# Redesigning a nanobody against a Chloroflexota PBS lyase

Target, PBS lyase from Chloroflexota: MNTPIISQINKITDCTHDLPYSDIPSLIKQMSDTDGFMRMQAREALCCIGTPAIPELIKILSNANPQLRWEVIRVLECIQDPAAIPILVEQLKDDHAGVRWAASNALIGLQRAALPVILNALVSDFDSIGLRQSAHHILHVLKDDGKLRHAEVKVYEALQGVEPTAAVPWAAEKALESLRRNKR

Starting nanobody, numbered sequentially along the chain: QVQLQESGGGLVQAGGSLTLSCAVSGLTFSPRVMGWFRQAPGKEREFVAAIIWRDGSTYYTDSVKGRFTISRDNAKNTVFLQMNSLKPEDTAVYYCAAKLSTGVSYIRDPDEWLYWGQGTQVTVSS

The two are predicted to dock like this:
């Protein structure tokens, strides 16, 4: 809310020095360019800007086409700020497989910080096949990297099981309880 | 206006060593990641190595691990690639590259790098 205006202006100027656009809304518009180089250029600048770009990136997701949603998520992955975790978990339910995959990669990069939001989504949206498939993939990567605790491994196992709509919400709630007791 | 300038390429015998350098000019800020790619005749440009400017973290393609070392000059926007135990398979045009972001998820993809040098030829004879 109260980011110093001078610090934000200096960071944006540094990140856009050689670019045709020098403000966040214009860079977001550039991510719809037909030229992939122009889209990549905008992503690089928005990532360089970082956290100040996140509110505007989130705003456009509800009305963006799949290609622009993918671009936004790629920027959020690059920024790696936990503030994006809730919107990224919502994108695990996206109709477009490319968007779901990009959101999964972004959440993997956020490591354990993403787990409480993912687990809560598995409790509330247990019907979503896209969410379950994406969460299974995320947990698989984190498990292979040695990043999961026992209760979280149980969520991963439930996602593989025969009745995931019944087992997964219960396992996710247990993992959430474990996180609340064990803050490290 | 932004320019990456490679130097240090040339001809070297197999088993030899060579140091490439790359300097960035025309920027009012430091690149956050610098790296090296190479392109052998008839092949696609491939990732070789990268260094994250802020913390010095390094990344390498498997075929050069233990033989090549990427490093930086803390006083300048300059990156080096020390190439030891060179093989004929290392023959390629080597390109310096830079990006503003610290994201590493697509570090191997040349399409994800913003600035490029002109390239310097490295030839390793048997």
């Amino acid at each position: 809310m109260n980011t110093p205006i001078i610090s934000q202006i200096n960071k944006i100027t540094d990140c856009t020095h050689d670019l045709p656009y020098s403000d966040i809304p214009s860079l977001i518009k550039q991510m719809s360019d037909t030229d992939g180089f122009m889209r990549m250029q905008a992503r690089e600048a928005l990532c360089c800007i970082g956290t100040p770009a996140i509110p505007e990136l989130i705003k456009i997701l509800s009305n963006a086409n799949p290609q622009l949603r993918w671009e936004v998520i790629r920027v959020l992955e690059c920024i790696q700020d936990p503030a994006a975790i809730p919107i990224l978990v919502e994108q695990l339910k996206d109709d477009h497989a490319g968007v779901r995959w990009a959101a999964s990669n972004a959440l993997i990069g956020l490591q354990r910080a993403a787990l409480p939001v993912i687990l809560n989504a598995l409790v509330s949206d247990f019907d979503s096949i896209g969410l379950r498939q994406s969460a299974h993939h995320i947990l698989h990567v984190l498990k292979d990297d040695g990043k999961l605790r026992h209760a979280e491994v149980k969520v991963y196992e439930a996602l593989q099981g025969v009745e995931p709509t019944a087992a997964v919400p219960w396992a996710a709630e247990k993992a959430l309880e474990s996180l609340r007791r064990n803050k490290r | 206006q932004v320019q990456l300038q490679e130097s240090g390429g040339g001809l070297v015998q197999a088993g030899g060593s060579l140091t490439l350098s790359c300097a960035v000019s025309g920027l009012t800020f430091s690149p956050r990641v610098m790296g090296w790619f190479r392109q052998a005749p008839g092949k696609e440009r491939e990732f070789v190595a990268a260094i994250i400017w802020r913390d010095g973290s390094t990344y390498y393609t498997d075929s050069v691990k233990g033989r090549f070392t990427i490093s930086r000059d803390n006083a300048k926007n300059t990156v080096f690639l020390q190439m030891n135990s060179l093989k004929p398979e290392d023959t390629a045009v080597y390109y310096c590259a830079a990006k503003l972001s610290t994201g590493v998820s697509y570090i191997r993809d040349p399409d994800e790098w913003l600035y490029w040098g002109q390239g310097t030829q490295v030839t390793v004879s048997s």

All structures and binding effects described here were computed, not measured.

## Step 1: L27I+K99R+Y106G

With L27I+K99R+Y106G applied, predicted binding fell below that of the starting design, which remained the reference. In CDR3, K99 had formed a salt bridge with target E44 and Y106 had packed against target R74; L27 in CDR1 only grazed target D18. The variant could not be placed confidently. Arginine kept the charge, so the lost ring was one suspect, though all three changes could have contributed.

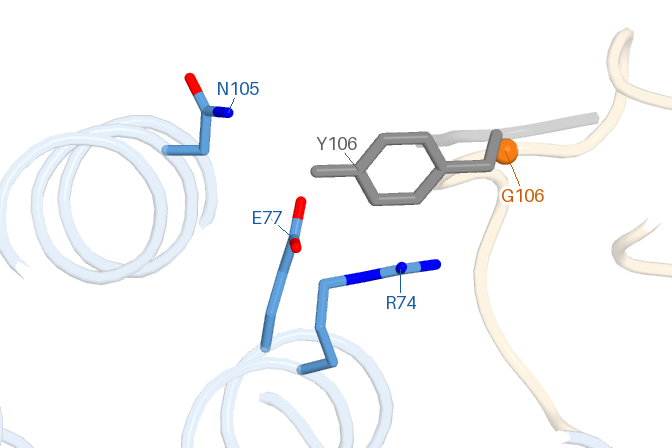
Y106G overlaid on the earlier pose, with the old side chain gray, the new residue orange, and target R74, E77 and N105 blue. Each close-up shows one of several predicted models, with close polar atoms joined by dashes; a bond that most other predictions lack is treated as absent in the text.

## Step 2: T28N+Y106H

Following T28N+Y106H, the nanobody was predicted to bind more strongly and became the reference. N28 lay against target H17 as threonine had. H106 kept the packing on target R74 and added a hydrogen bond to target E77, while binder R32 gained a salt bridge with target D14. A compact, polar ring plausibly suited these charged helical residues, although neither replacement was tested alone.

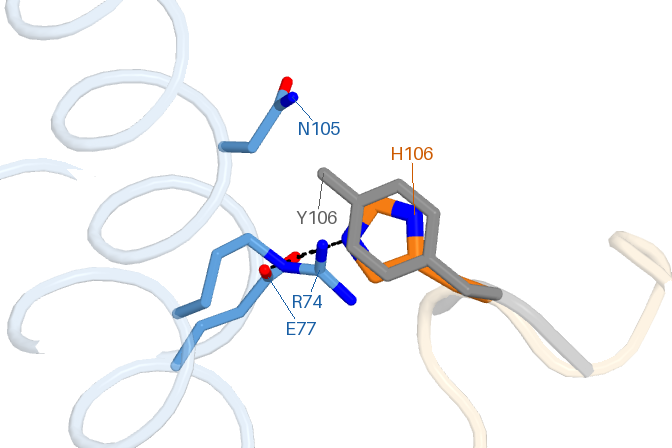
Y106H beside target R74, E77 and N105.

## Step 3: L100R+S101H

Against the reference, L100R+S101H lost heavily on predicted affinity. Both original CDR3 residues had hydrogen-bonded to target E44 through their backbones, and S101 also used its hydroxyl and packed on target C47. No reliable pose emerged. Larger side chains may have crowded this close approach, however attractive an arginine near a glutamate might seem.

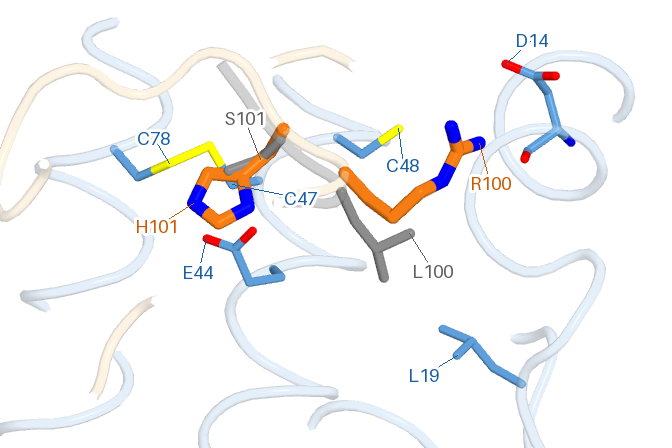
L100R+S101H overlaid on the earlier pose, near target E44, C47 and C48.

## Step 4: K99M+E112D

With K99M+E112D applied, predicted binding dropped sharply, and the pose was uncertain. K99 had paired with target E44, and E112, also in CDR3, with target R43 and R74. Methionine removed one charge and aspartate shortened the reach of the other, so salt bridges probably suffered.

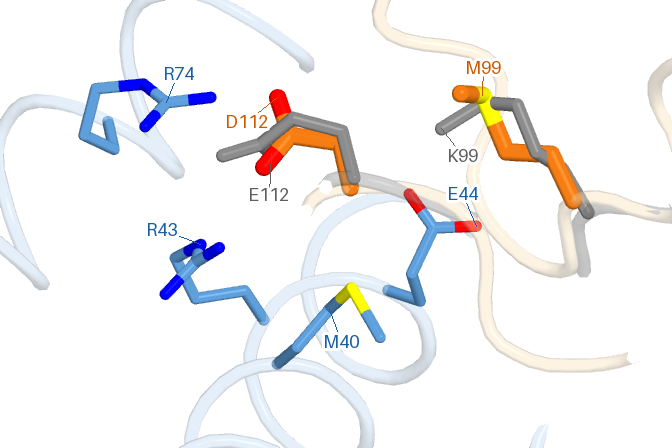
K99M+E112D overlaid on the earlier pose, facing target M40, R43, E44 and R74.

## Step 5: N28T+L100I

Following N28T+L100I, the nanobody was expected to bind far more strongly, and both replacements were kept. The restored T28 still rested on target H17. I100 preserved the backbone bond and packing with target E44 and also reached target C48, suggesting that its β-branched shape fitted this helix well. Binder F29 regained contact with target D14 as the R32 salt bridge disappeared, so the gain could not be assigned to one site.

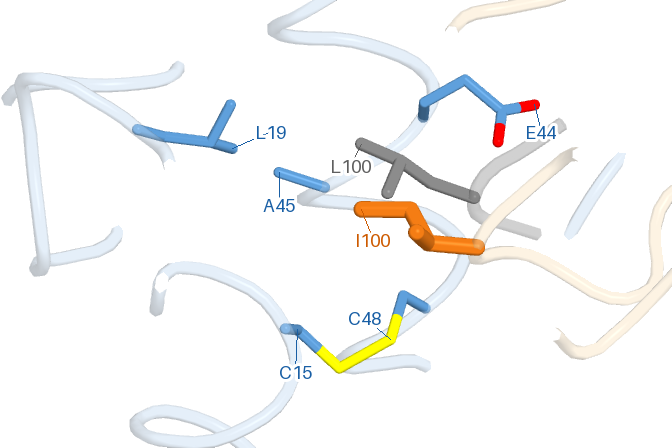
L100I among target C15, L19, E44, A45 and C48.

## Step 6: T28R+L114V

Against the reference, T28R+L114V lost substantially on computed affinity, with no dependable pose. T28 had touched target H17, and L114 in CDR3 had packed on target F37 and Q41. Valine may have been too short to cover that patch, or arginine too bulky beside the histidine.

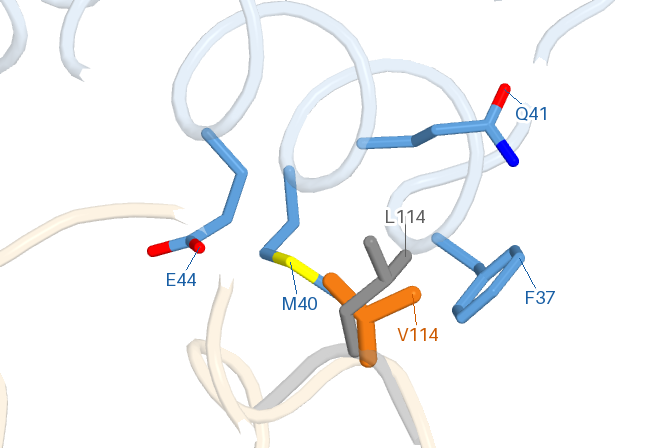
L114V overlaid on the earlier pose, near target F37, M40, Q41 and E44.

## Step 7: I100G+S101T

With I100G+S101T applied, modelled binding was greatly reduced and the placement unresolved. Both original residues had hydrogen-bonded to target E44 and packed on target C48. Glycine removed a hydrophobic side chain and probably loosened the loop, while threonine kept the hydroxyl but added a methyl where space may have been scarce.

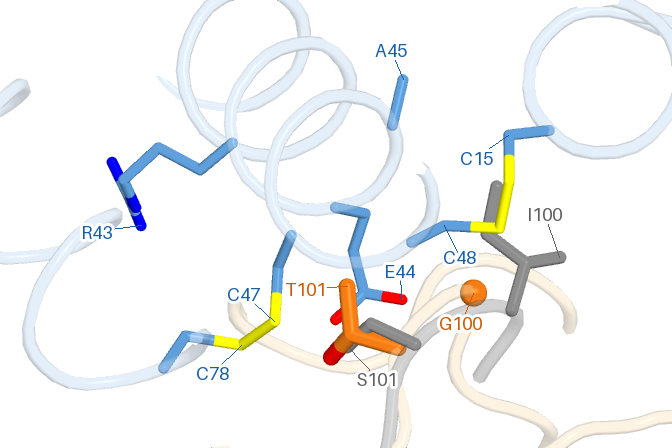
I100G+S101T overlaid on the earlier pose, near target E44, C47 and C48.

## Step 8: S101Y+E112Q

Following S101Y+E112Q, the nanobody was predicted to bind much more weakly, without a credible pose. Tyrosine could hardly have put its hydroxyl where serine's had met target E44. Glutamine matched E112 in length but lacked the charge that paired with target R43 and R74. Either change might have sufficed.

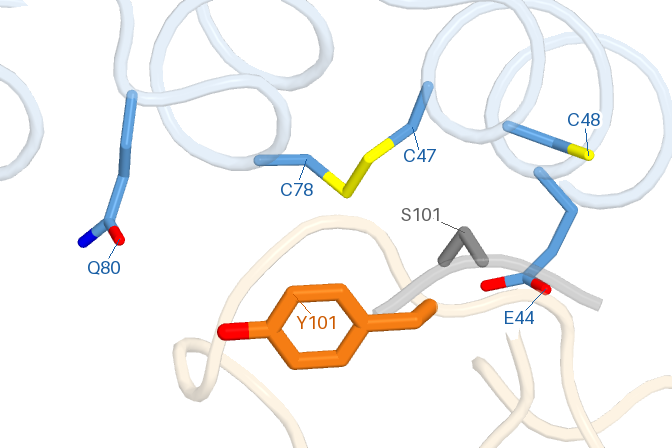
S101Y overlaid on the earlier pose, among target E44, C47, C48, C78 and Q80.

## Step 9: F29I+I52T+T102S

Against the reference, F29I+I52T+T102S won on predicted affinity, and all three were carried forward. I29 in CDR1 packed on target D14 just as phenylalanine had. Position 52 in CDR2 and position 102 in CDR3 made no persistent target contact before or after, so the contacts left this gain unexplained.

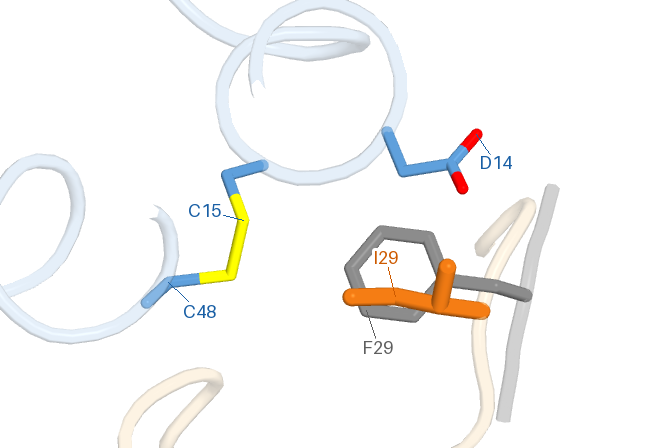
F29I beside target D14, C15 and C48.

## Step 10: T28V+I100F

With T28V+I100F applied, predicted binding was much reduced, and no pose was trustworthy. Valine kept the shape of T28, which had lain on target H17, but lacked its hydroxyl. Phenylalanine was the larger change, and its rigid ring may not have fitted where I100 had nestled against target E44 and C48.

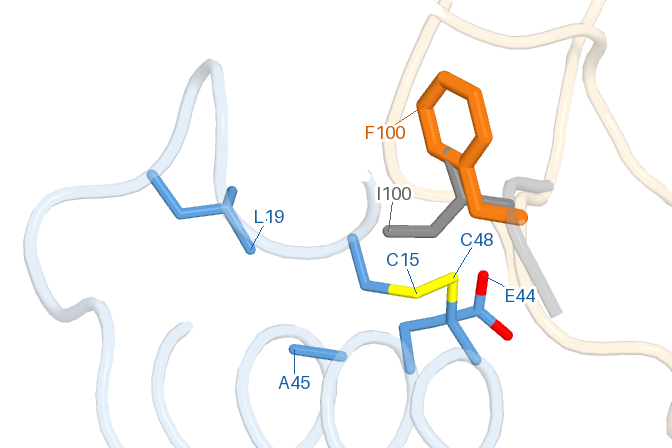
I100F overlaid on the earlier pose, among target C15, L19, E44, A45 and C48.

## Step 11: S102L+S105T

Following S102L+S105T, the nanobody was expected to bind more weakly. In CDR3, L102 made no lasting target contact, like the serine before it, while T105 packed on target E77, which S105 had only brushed. Binder L27 gained packing and T28 hydrogen bonds with target D18, but H106 lost the hydrogen bond it made to target R74 in the reference. That loss may have outweighed the additions.

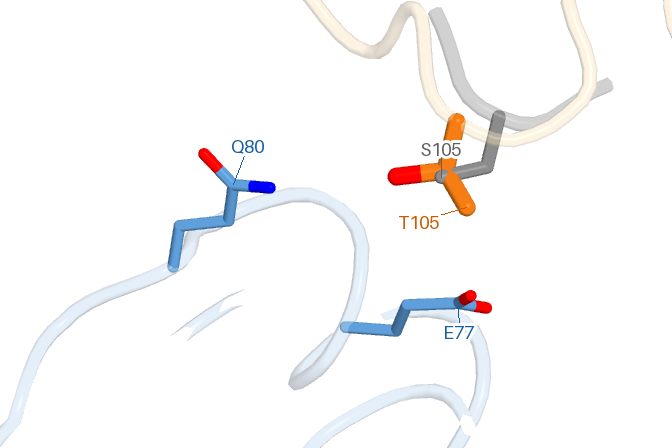
S105T beside target E77 and Q80.

## Step 12: S101W+Y115Q

Against the reference, S101W+Y115Q lost by a wide margin on predicted affinity, and its placement was unclear. Y115 in CDR3 had only skimmed target loop residues D18 and L19, whereas S101 had been bonded to target E44 and packed on target C47. Tryptophan's bulk was therefore the likelier cause.

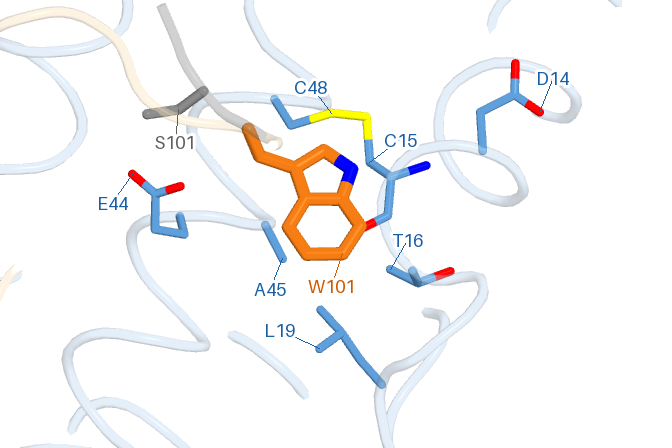
S101W overlaid on the earlier pose, near target C15, L19, E44 and C48.

## Step 13: S101R+L114T

With S101R+L114T applied, computed binding fell steeply, leaving no convincing pose. Arginine offered target E44 a complementary charge but was probably too long for the serine's site. Threonine also offered less hydrophobic surface than L114 had laid on target F37 and Q41.

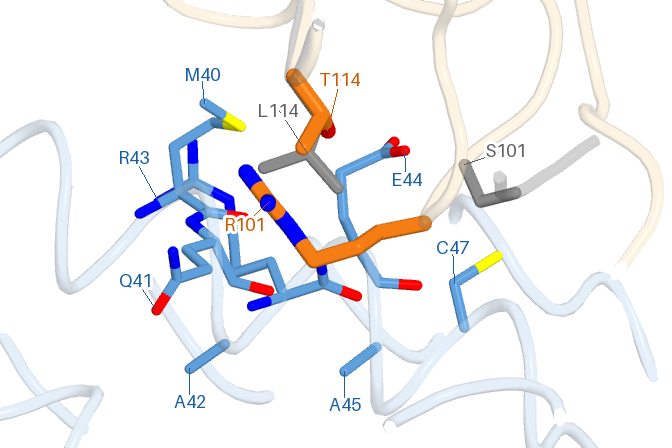
S101R+L114T overlaid on the earlier pose, near target M40, Q41, E44 and C47.

## Step 14: H106V+L114N

Following H106V+L114N, the nanobody was predicted to bind far more weakly and could not be positioned reliably. H106 had both packed on and hydrogen-bonded to target R74 and E77, and a valine side chain could form no such bonds. Asparagine, though close to leucine in size, was probably too polar for target F37.

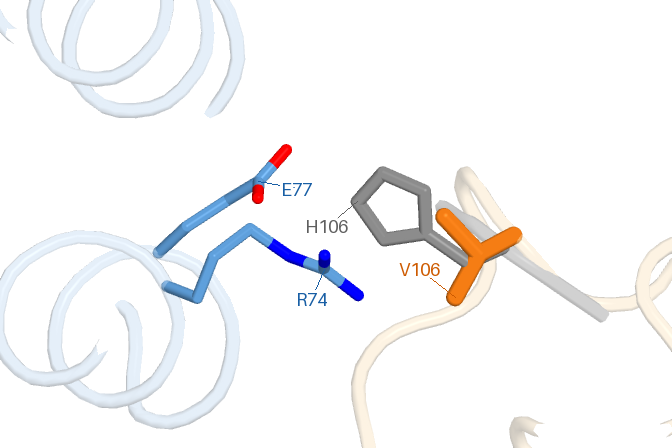
H106V overlaid on the earlier pose, beside target R74 and E77.

## Step 15: G103S+H106Y

Against the reference, G103S+H106Y lost on modelled affinity. S103 in CDR3 packed on target C78, which glycine had scarcely reached, and binder T28 gained a hydrogen bond to the backbone of target D14. Y106 kept the packing on target R74 but lost both of histidine's hydrogen bonds and the packing on target E77. This supported a preference for histidine, as in step 2, though G103S might also have constrained the loop.

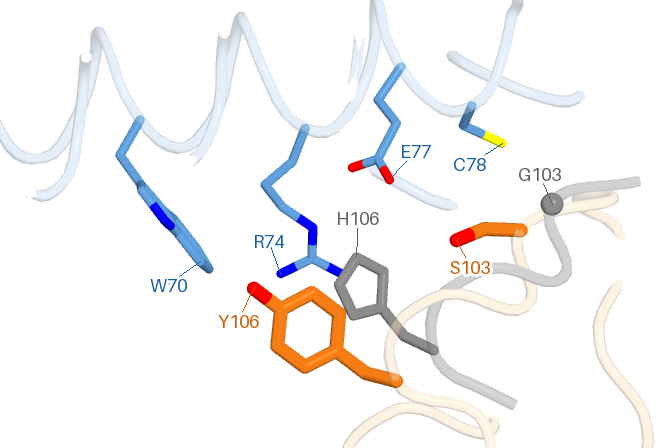
G103S+H106Y among target W70, R74, E77 and C78.

## What the predictions favored

The best design came from step 9 and carried F29I+I52T+L100I+T102S+Y106H. It had a confidently modelled interface and was predicted to bind far more strongly than the starting nanobody.

Final sequence: QVQLQESGGGLVQAGGSLTLSCAVSGLTISPRVMGWFRQAPGKEREFVAAITWRDGSTYYTDSVKGRFTISRDNAKNTVFLQMNSLKPEDTAVYYCAAKISSGVSHIRDPDEWLYWGQGTQVTVSS

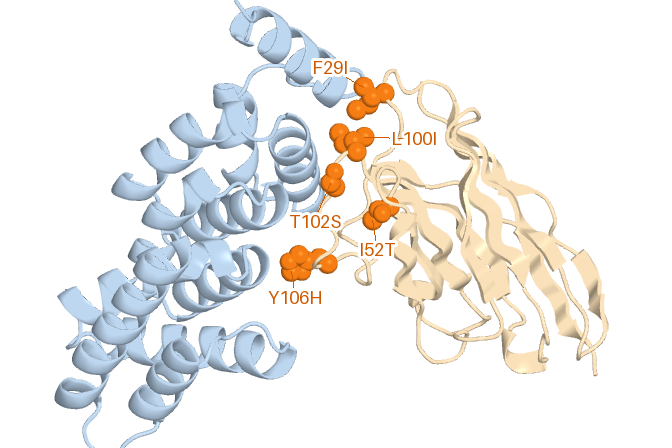
The final complex, with the target pale blue, the binder pale orange and the side chains that differ from the start as orange spheres.

CDR3 carried most of the interface, centered on target E44. There the predictions favored lysine at binder position 99 for a salt bridge, a medium aliphatic residue, preferably isoleucine, at 100 against target C48, and a small serine at 101 for close hydrogen bonding. They also favored a polar histidine ring at 106 for target R74 and E77, glutamate's charge and reach at 112 for target R43 and R74, and hydrophobic leucine at 114 on target F37 and Q41. At the edge, binder T28, I29 and framework V2 packed on target H17, D14 and D18, respectively.

Every replacement was tested alongside others, so these preferences remained inferences. The predictions argued against anything larger than serine at 101, bulky residues or glycine at 100, losing the ring at 106, altering the charged residues at 99 and 112, and shorter or polar residues at 114. Extra peripheral contacts brought no net predicted gain when H106 lost hydrogen bonds.